Designing a minibinder for a dinoflagellate phosphatase

The target was a protein-tyrosine-phosphatase from Dinophyceae, possibly one domain of a larger protein. Its site comprised several strands, the helices beside them and the connecting loops.

Target sequence: MLSWCKRACFEDDGVHYLRVPVRDEQGADLLTHLGDAVDFIDSALAAGGVVLVHCKHGQSRSASVVAAWLMKANGWNPQQSLAHLKHCRPRVSPNCGFLRQLELFYESLS

Starting minibinder, 63 residues: QPEAEVHIYRGPPPDADDDSPRSVTIAAYSRRRWRRVRRRLYAAAAADDDGGPADPVGIRPAQ

In silico complex, binder last:
């Protein structure tokens, strides 16, 4: 799964990308990607790296991915994770479909 | 306070052709690479002084 880490992922100005092909739409399936996205973030941090999560507006898709990471990293529920994100970036506003998907992801972590 | 290790950014990743309307991109950088990327992102944000920040926003987990 994490084969890119076996190659000393950051040994000289390395950069690695994970692309999640999801539009910012209520019906878009983000949930099936969240596990892989969070694992990618965790692996990069374990390697001593820094992670940038981005989408066009930085409000919904990227925020949803980071909220999922916070739930796993801190044991927070979705509301706690989103409250923290809104404190850091007030424009954070995942769409309603992603909010439901974050709840499902949270249930899968227990 | 230690520097945040996860950031949210509005817009495409630096140095990449990106399909931002259709995807979320997660970019993992070495700390050396991140310092150069961060410098470019802040320079771009200064050039876009319209009240809407393009700066990466650091997200810290619980201590």
């Amino acid at each position: 799964m994490l084969s890119w880490c076996k190659r000393a992922c950051f040994e000289d100005d390395g950069v690695h990308y994970l692309r999640v092909p999801v539009r910012d739409e209520q019906g878009a399936d983000l949930l099936t990607h969240l596990g892989d996205a969070v694992d990618f973030i965790d692996s990069a941090l374990a390697a001593g790296g820094v992670v940038l999560v981005h989408c066009k507006h930085g409000q919904s898709r990227s925020a949803s991915v980071v909220a999922a990471w916070l739930m796993k990293a801190n044991g927070w529920n979705p509301q706690q994770s989103l409250a923290h994100l809104k404190h850091c970036r007030p424009r954070v506003s995942p769409n309603c479909g992603f909010l439901r998907q974050l709840e499902l992801f949270y249930e899968s972590l227990s | 306070q230690p520097e945040a290790e996860v950031h949210i950014y509005r817009g495409p990743p630096p140095d990449a052709d990106d399909d931002s309307p259709r995807s979320v991109t997660i970019a993992a950088y070495s700390r050396r690479r991140w310092r150069r990327v961060r410098r470019r992102l802040y320079a771009a944000a200064a050039a876009d002084d319209d009240g809407g920040p393009a700066d990466p926003v650091g997200i810290r987990p619980a201590q």

All structures and binding outcomes here were computed, and none was measured. At each step a script edited the best design so far, called the parent.

Step 1 made D19G and T25I, and predicted affinity held about level, so the parent stayed. On the binder's second strand, I25 kept threonine's contacts with target Y17 and H54 and reached R19 too. The loop glycine gave up only a faint contact.

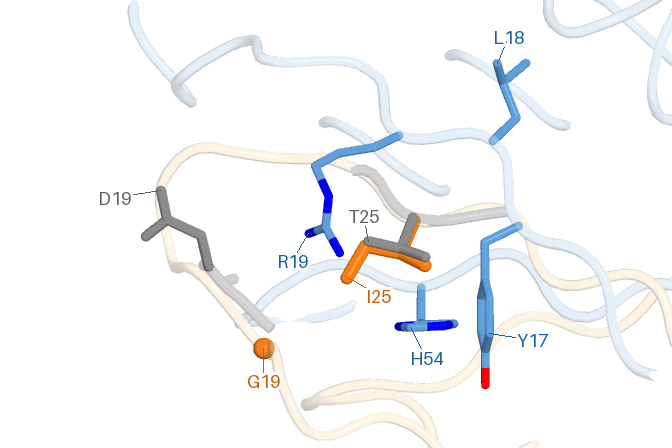
T25I and D19G near target Y17, R19 and H54, with old side chains gray, new ones orange and target residues blue. The close-ups each come from a single predicted structure, whose polar contacts are dashed; the text counts only contacts that most of the models share.

When step 2 introduced H7W, S20W and V57T, predicted binding improved, and this became the parent. W7, on the first strand, kept histidine's backbone hydrogen bonds to target V51 and V53 and its contact with L52. In the loops, W20 stayed against target K56 but lost a bond to R61, while T57 kept valine's contacts and added a hydrogen bond to target R89. Threonine offers a hydroxyl in a valine-like shape, which may have helped, though no edit was tested alone.

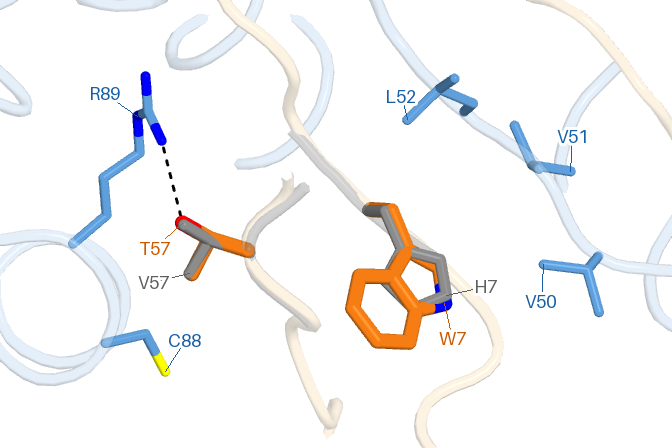
H7W and V57T with target V50, V51, L52, C88 and R89.

The A27V and G52I variant of step 3 showed essentially unchanged predicted binding and was not kept. Strand residue V27 met target Y17 as alanine had. Loop residue I52 settled against target R91, but binder P53 lost that contact, perhaps an even trade.

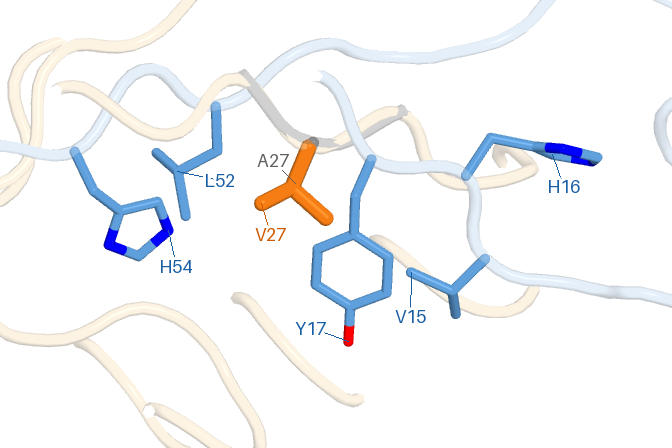
A27V near target Y17, L52 and H54.

Engineered into the parent in step 4, P21L and R22L loosened predicted binding. In the loop before the second strand, L21 gained contact with target K56, but L22 lost arginine's backbone bond to target V22 and only grazed R23. Losing that anchor may have outweighed the gain.

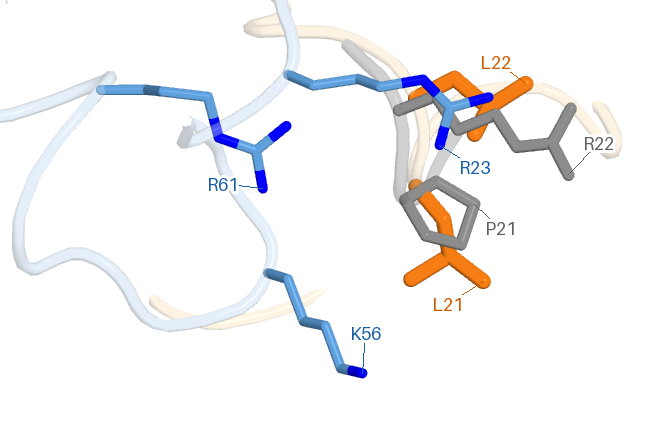
R22L and P21L beside target R23, K56 and R61.

With W7F and W20N in step 5, affinity was expected to fall. F7 preserved the strand pairing and added contact with target V50, whereas N20 no longer held target K56. A broad ring can lie along lysine's hydrocarbon stem, so the loss at position 20 seemed the likelier cause.

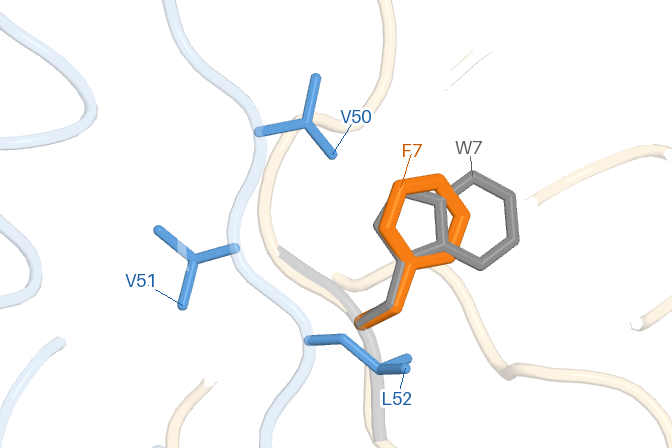
W7F beside target V50, V51 and L52.

As a result of I8T and L41V in step 6, predicted affinity dropped sharply. First-strand I8 had touched target G58, V66 and R89, but the smaller, polar threonine kept only V66. On the binder's helix, V41 fell short of target L52. Both edits removed hydrophobic bulk, a plausible reason for the drop.

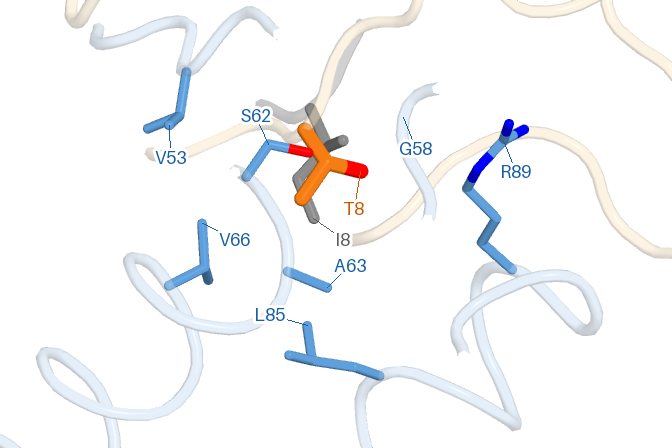
I8T among target G58, V66 and R89.

When step 7 brought in I26T, D55E and P61K, predicted binding declined steeply, and the model could not place the binder reliably. In the parent, second-strand I26 had nestled among target L18, A37, F40 and V53, a greasy setting ill suited to a hydroxyl. Loop residues D55 and P61 had met target R89 and W69, respectively, so any of the edits could have mattered.

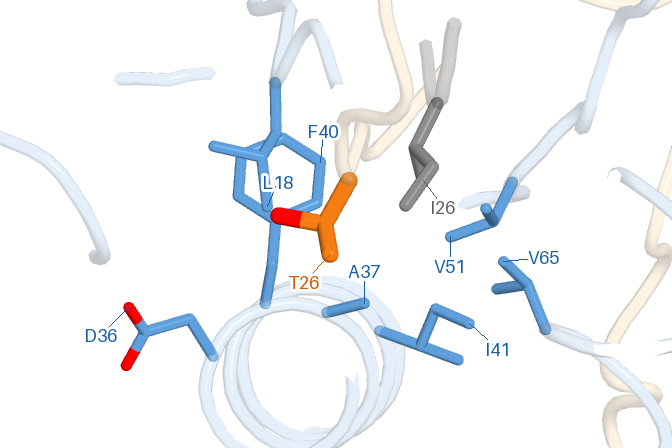
I26T, overlaid on the parent's pose, with target L18, A37 and F40.

Step 8's variant, Y29F with T57V, showed reduced predicted binding. On the second strand, F29 reproduced tyrosine's contacts with target V15 and L52. V57, lacking a hydroxyl, lost the hydrogen bond to target R89, making it the more obvious suspect.

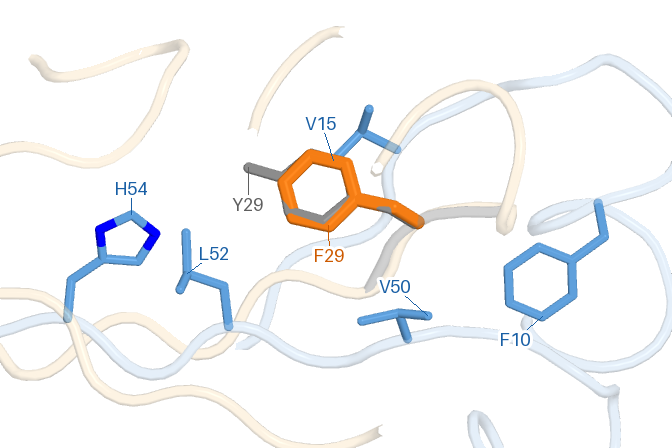
Y29F near target V15, V50 and L52.

In step 9, R22G and T57V weakened modelled binding. G22 kept the backbone bond to target V22 but had no side chain to rest against R23. Binder position 57 again lost its bond to target R89, strengthening the case for threonine without isolating it.

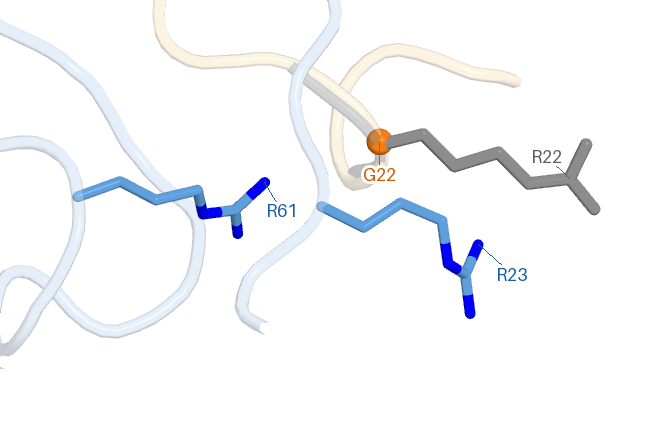
R22G near target R23 and R61.

Given L41Y and I59V in step 10, affinity was predicted to fall a long way. Y41 still touched target L52. V59, in the binder's tail loop, kept target V66, L70 and L85 but no longer reached C88. An underfilled hydrophobic patch may have contributed, though that small change hardly explained so large a drop.

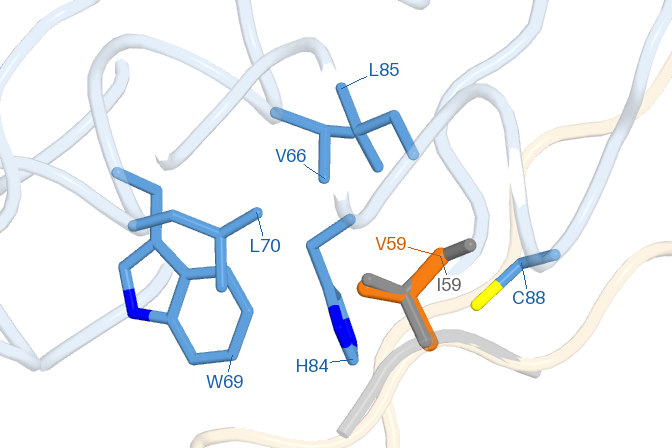
I59V among target V66, L70, L85 and C88.

Step 11 made I8L and P53A, and predicted affinity increased, making this the new parent. L8 kept target V66 and R89 and exchanged G58 for V53, S62 and A63. Leucine branches farther from the backbone than isoleucine, which may have fitted this pocket better. Loop residue A53 stayed against target R91 and gained a backbone bond to R89, while binder D50 formed a salt bridge with R91. Either edit could have driven the gain.

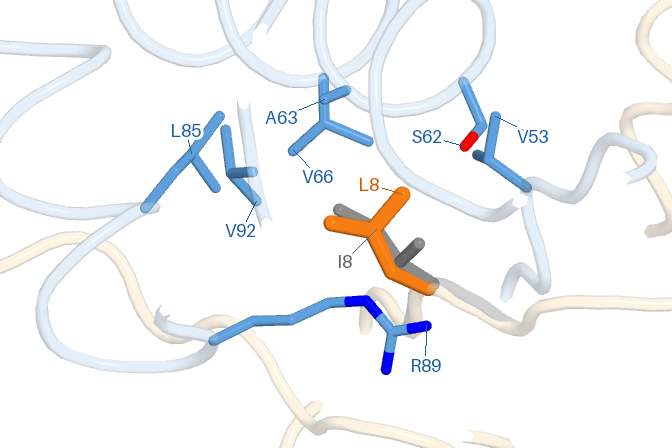
I8L among target V53, S62, A63, V66 and R89.

When A16D and S23T entered in step 12, predicted binding declined. Both lay in the loop between the binder's strands. D16 only brushed target R19, and T23 touched it as serine had. Salt bridges from binder D19 to target R19 and binder R36 to target D13 disappeared, suggesting an indirect cost.

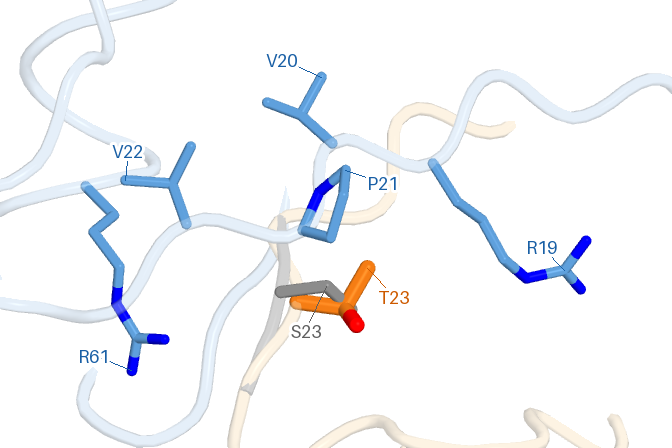
S23T near target R19, P21 and R61.

The step 13 variant, carrying R10E, A53Q and A62M, showed greatly reduced predicted binding. First-strand E10 stayed against target H57 and gained a salt bridge to R89. However, Q53 lost alanine's hold on target R89 and R91, and M62, near the binder's end, merely skimmed target W76. The longer side chains may have fitted poorly where alanine had sat close.

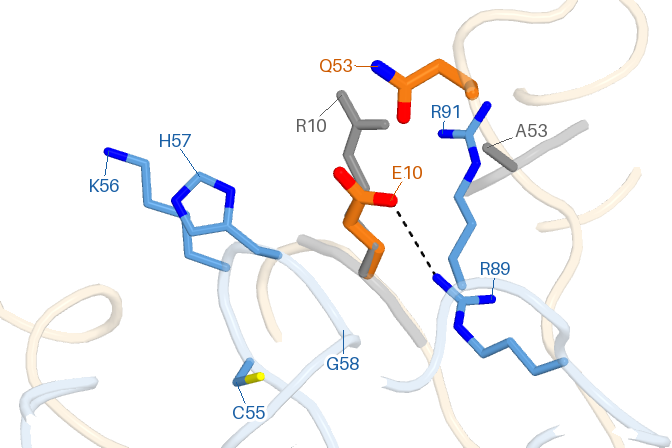
R10E and A53Q with target H57, R89 and R91.

In step 14, R22E, S23E and S30K loosened predicted binding. E22 lost its contacts, E23 shifted from target R19 to P21, and K30, just past the second strand, traded target F10 and D13 for G14. Binder D17 and D19 both lost their salt bridges to target R19, perhaps because added negative charge rearranged an already acidic loop.

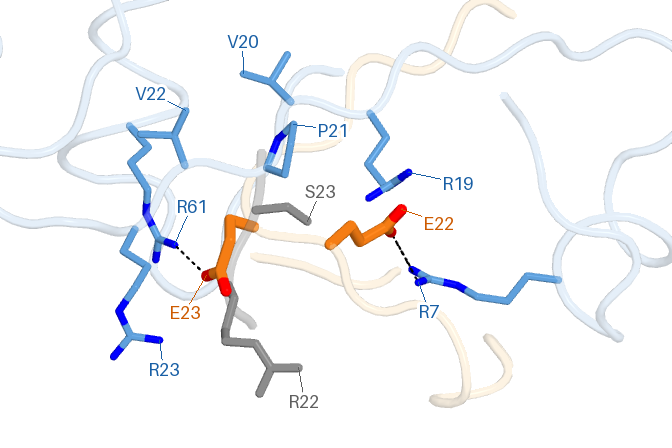
S23E and R22E near target R19, P21, V22 and R23.

With V6L, T25W and D50Q in step 15, affinity was expected to decrease. First-strand L6 swapped target L45 for V51, and W25 added contact with target R19, as isoleucine had there. Uncharged Q50 lost the salt bridge to target R91, one possible cause.

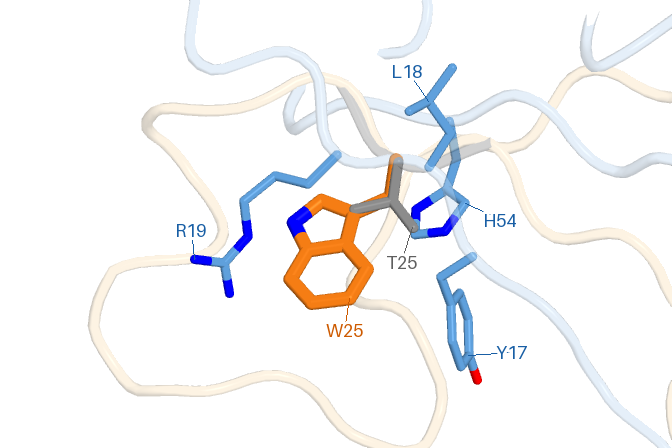
T25W beside target Y17, R19 and H54.

As a result of L8Q, R22S and S30G in step 16, predicted affinity plunged. Q8 hydrogen-bonded to target G58 and S62 but lost V53 and V66. S22 lost target R23, and G30 lost target F10 and D13. As with threonine earlier, a polar residue at position 8 seemed a poor substitute for a hydrocarbon.

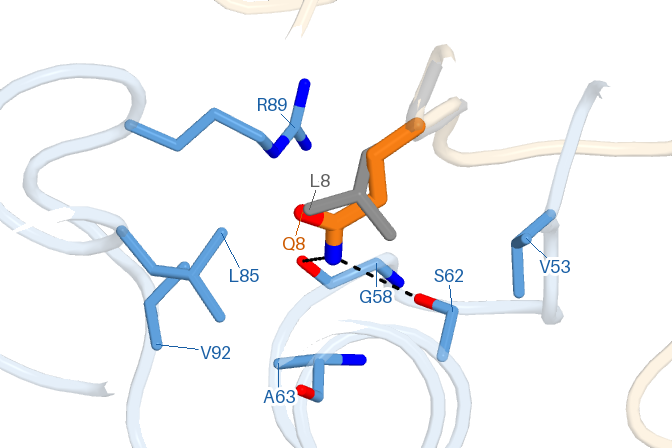
L8Q among target V53, G58, S62 and A63.

When step 17 introduced A4P and A16D, predicted binding fell drastically, with no dependable pose. Neither alanine had made steady target contact, so contacts offered no explanation. A16D had allowed a pose in step 12, which cast suspicion on a rigid proline just before the binder's first strand.

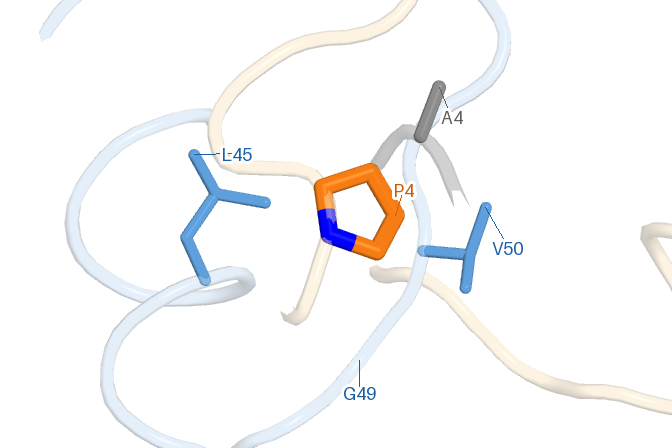
A4P, overlaid on the parent's pose, near target L45, G49 and V50.

The R33P and T57I variant of step 18 showed far weaker predicted binding. R33 had rested against target V15, a contact lost with proline, which also tends to disrupt helices like this one. I57 lost target R89 and scarcely reached C88, again consistent with a preference for threonine.

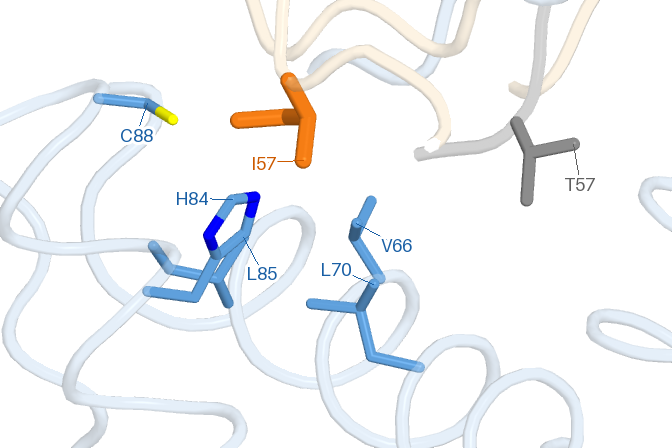
T57I near target L85 and C88, with the parent overlaid on the new pose.

In step 19, G11Y, S23D and A62H loosened predicted binding. Just past the first strand, Y11 lost glycine's backbone bond to target H54, perhaps through crowding. D23 moved from target R19 to P21, as glutamate had, and H62 lost target W76.

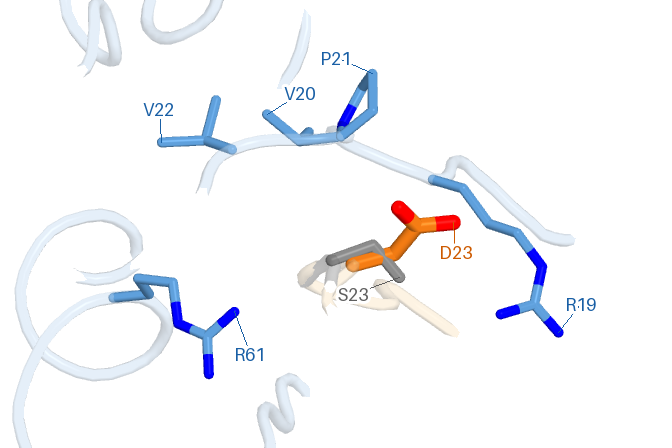
S23D near target R19, P21 and R61.

The best design came from step 11 and carried H7W, I8L, S20W, P53A and V57T. It had a confidently modelled interface and was predicted to bind far better than the start.

Final sequence: QPEAEVWLYRGPPPDADDDWPRSVTIAAYSRRRWRRVRRRLYAAAAADDDGGAADPTGIRPAQ

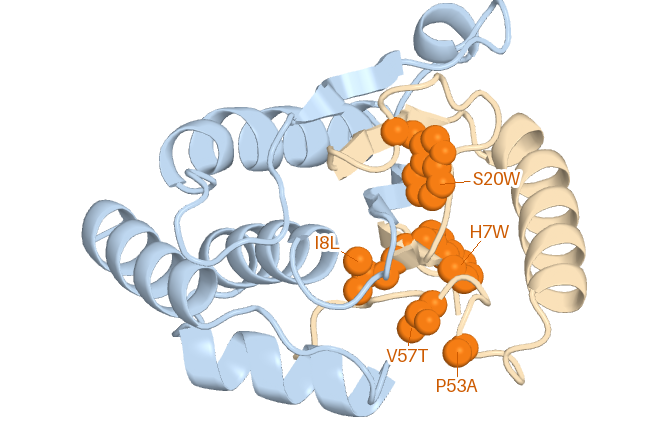
The final complex, with the target pale blue, the binder pale orange and side chains that differ from the start as orange spheres.

The predictions favored a binder whose two strands paired with the target's backbone, around V50 to H54 and H16 to V20, and carried hydrophobic anchors. These were leucine at binder position 8 near target V53 and V66, isoleucine at 26 against target L18 and F40, and, in the tail, isoleucine at 59 against target L70, L85 and C88.

Around that core, they favored threonine at binder position 57 for target R89, tryptophan at 20 for K56, aspartates facing R19 and R91, arginine at 22, and small residues at 11, 23, 53 and 62. Smaller or polar anchors, acids at 22 or 23, and prolines at 4 or 33 all accompanied weaker predicted binding. Because edits always came in groups, each single-residue preference remained an inference.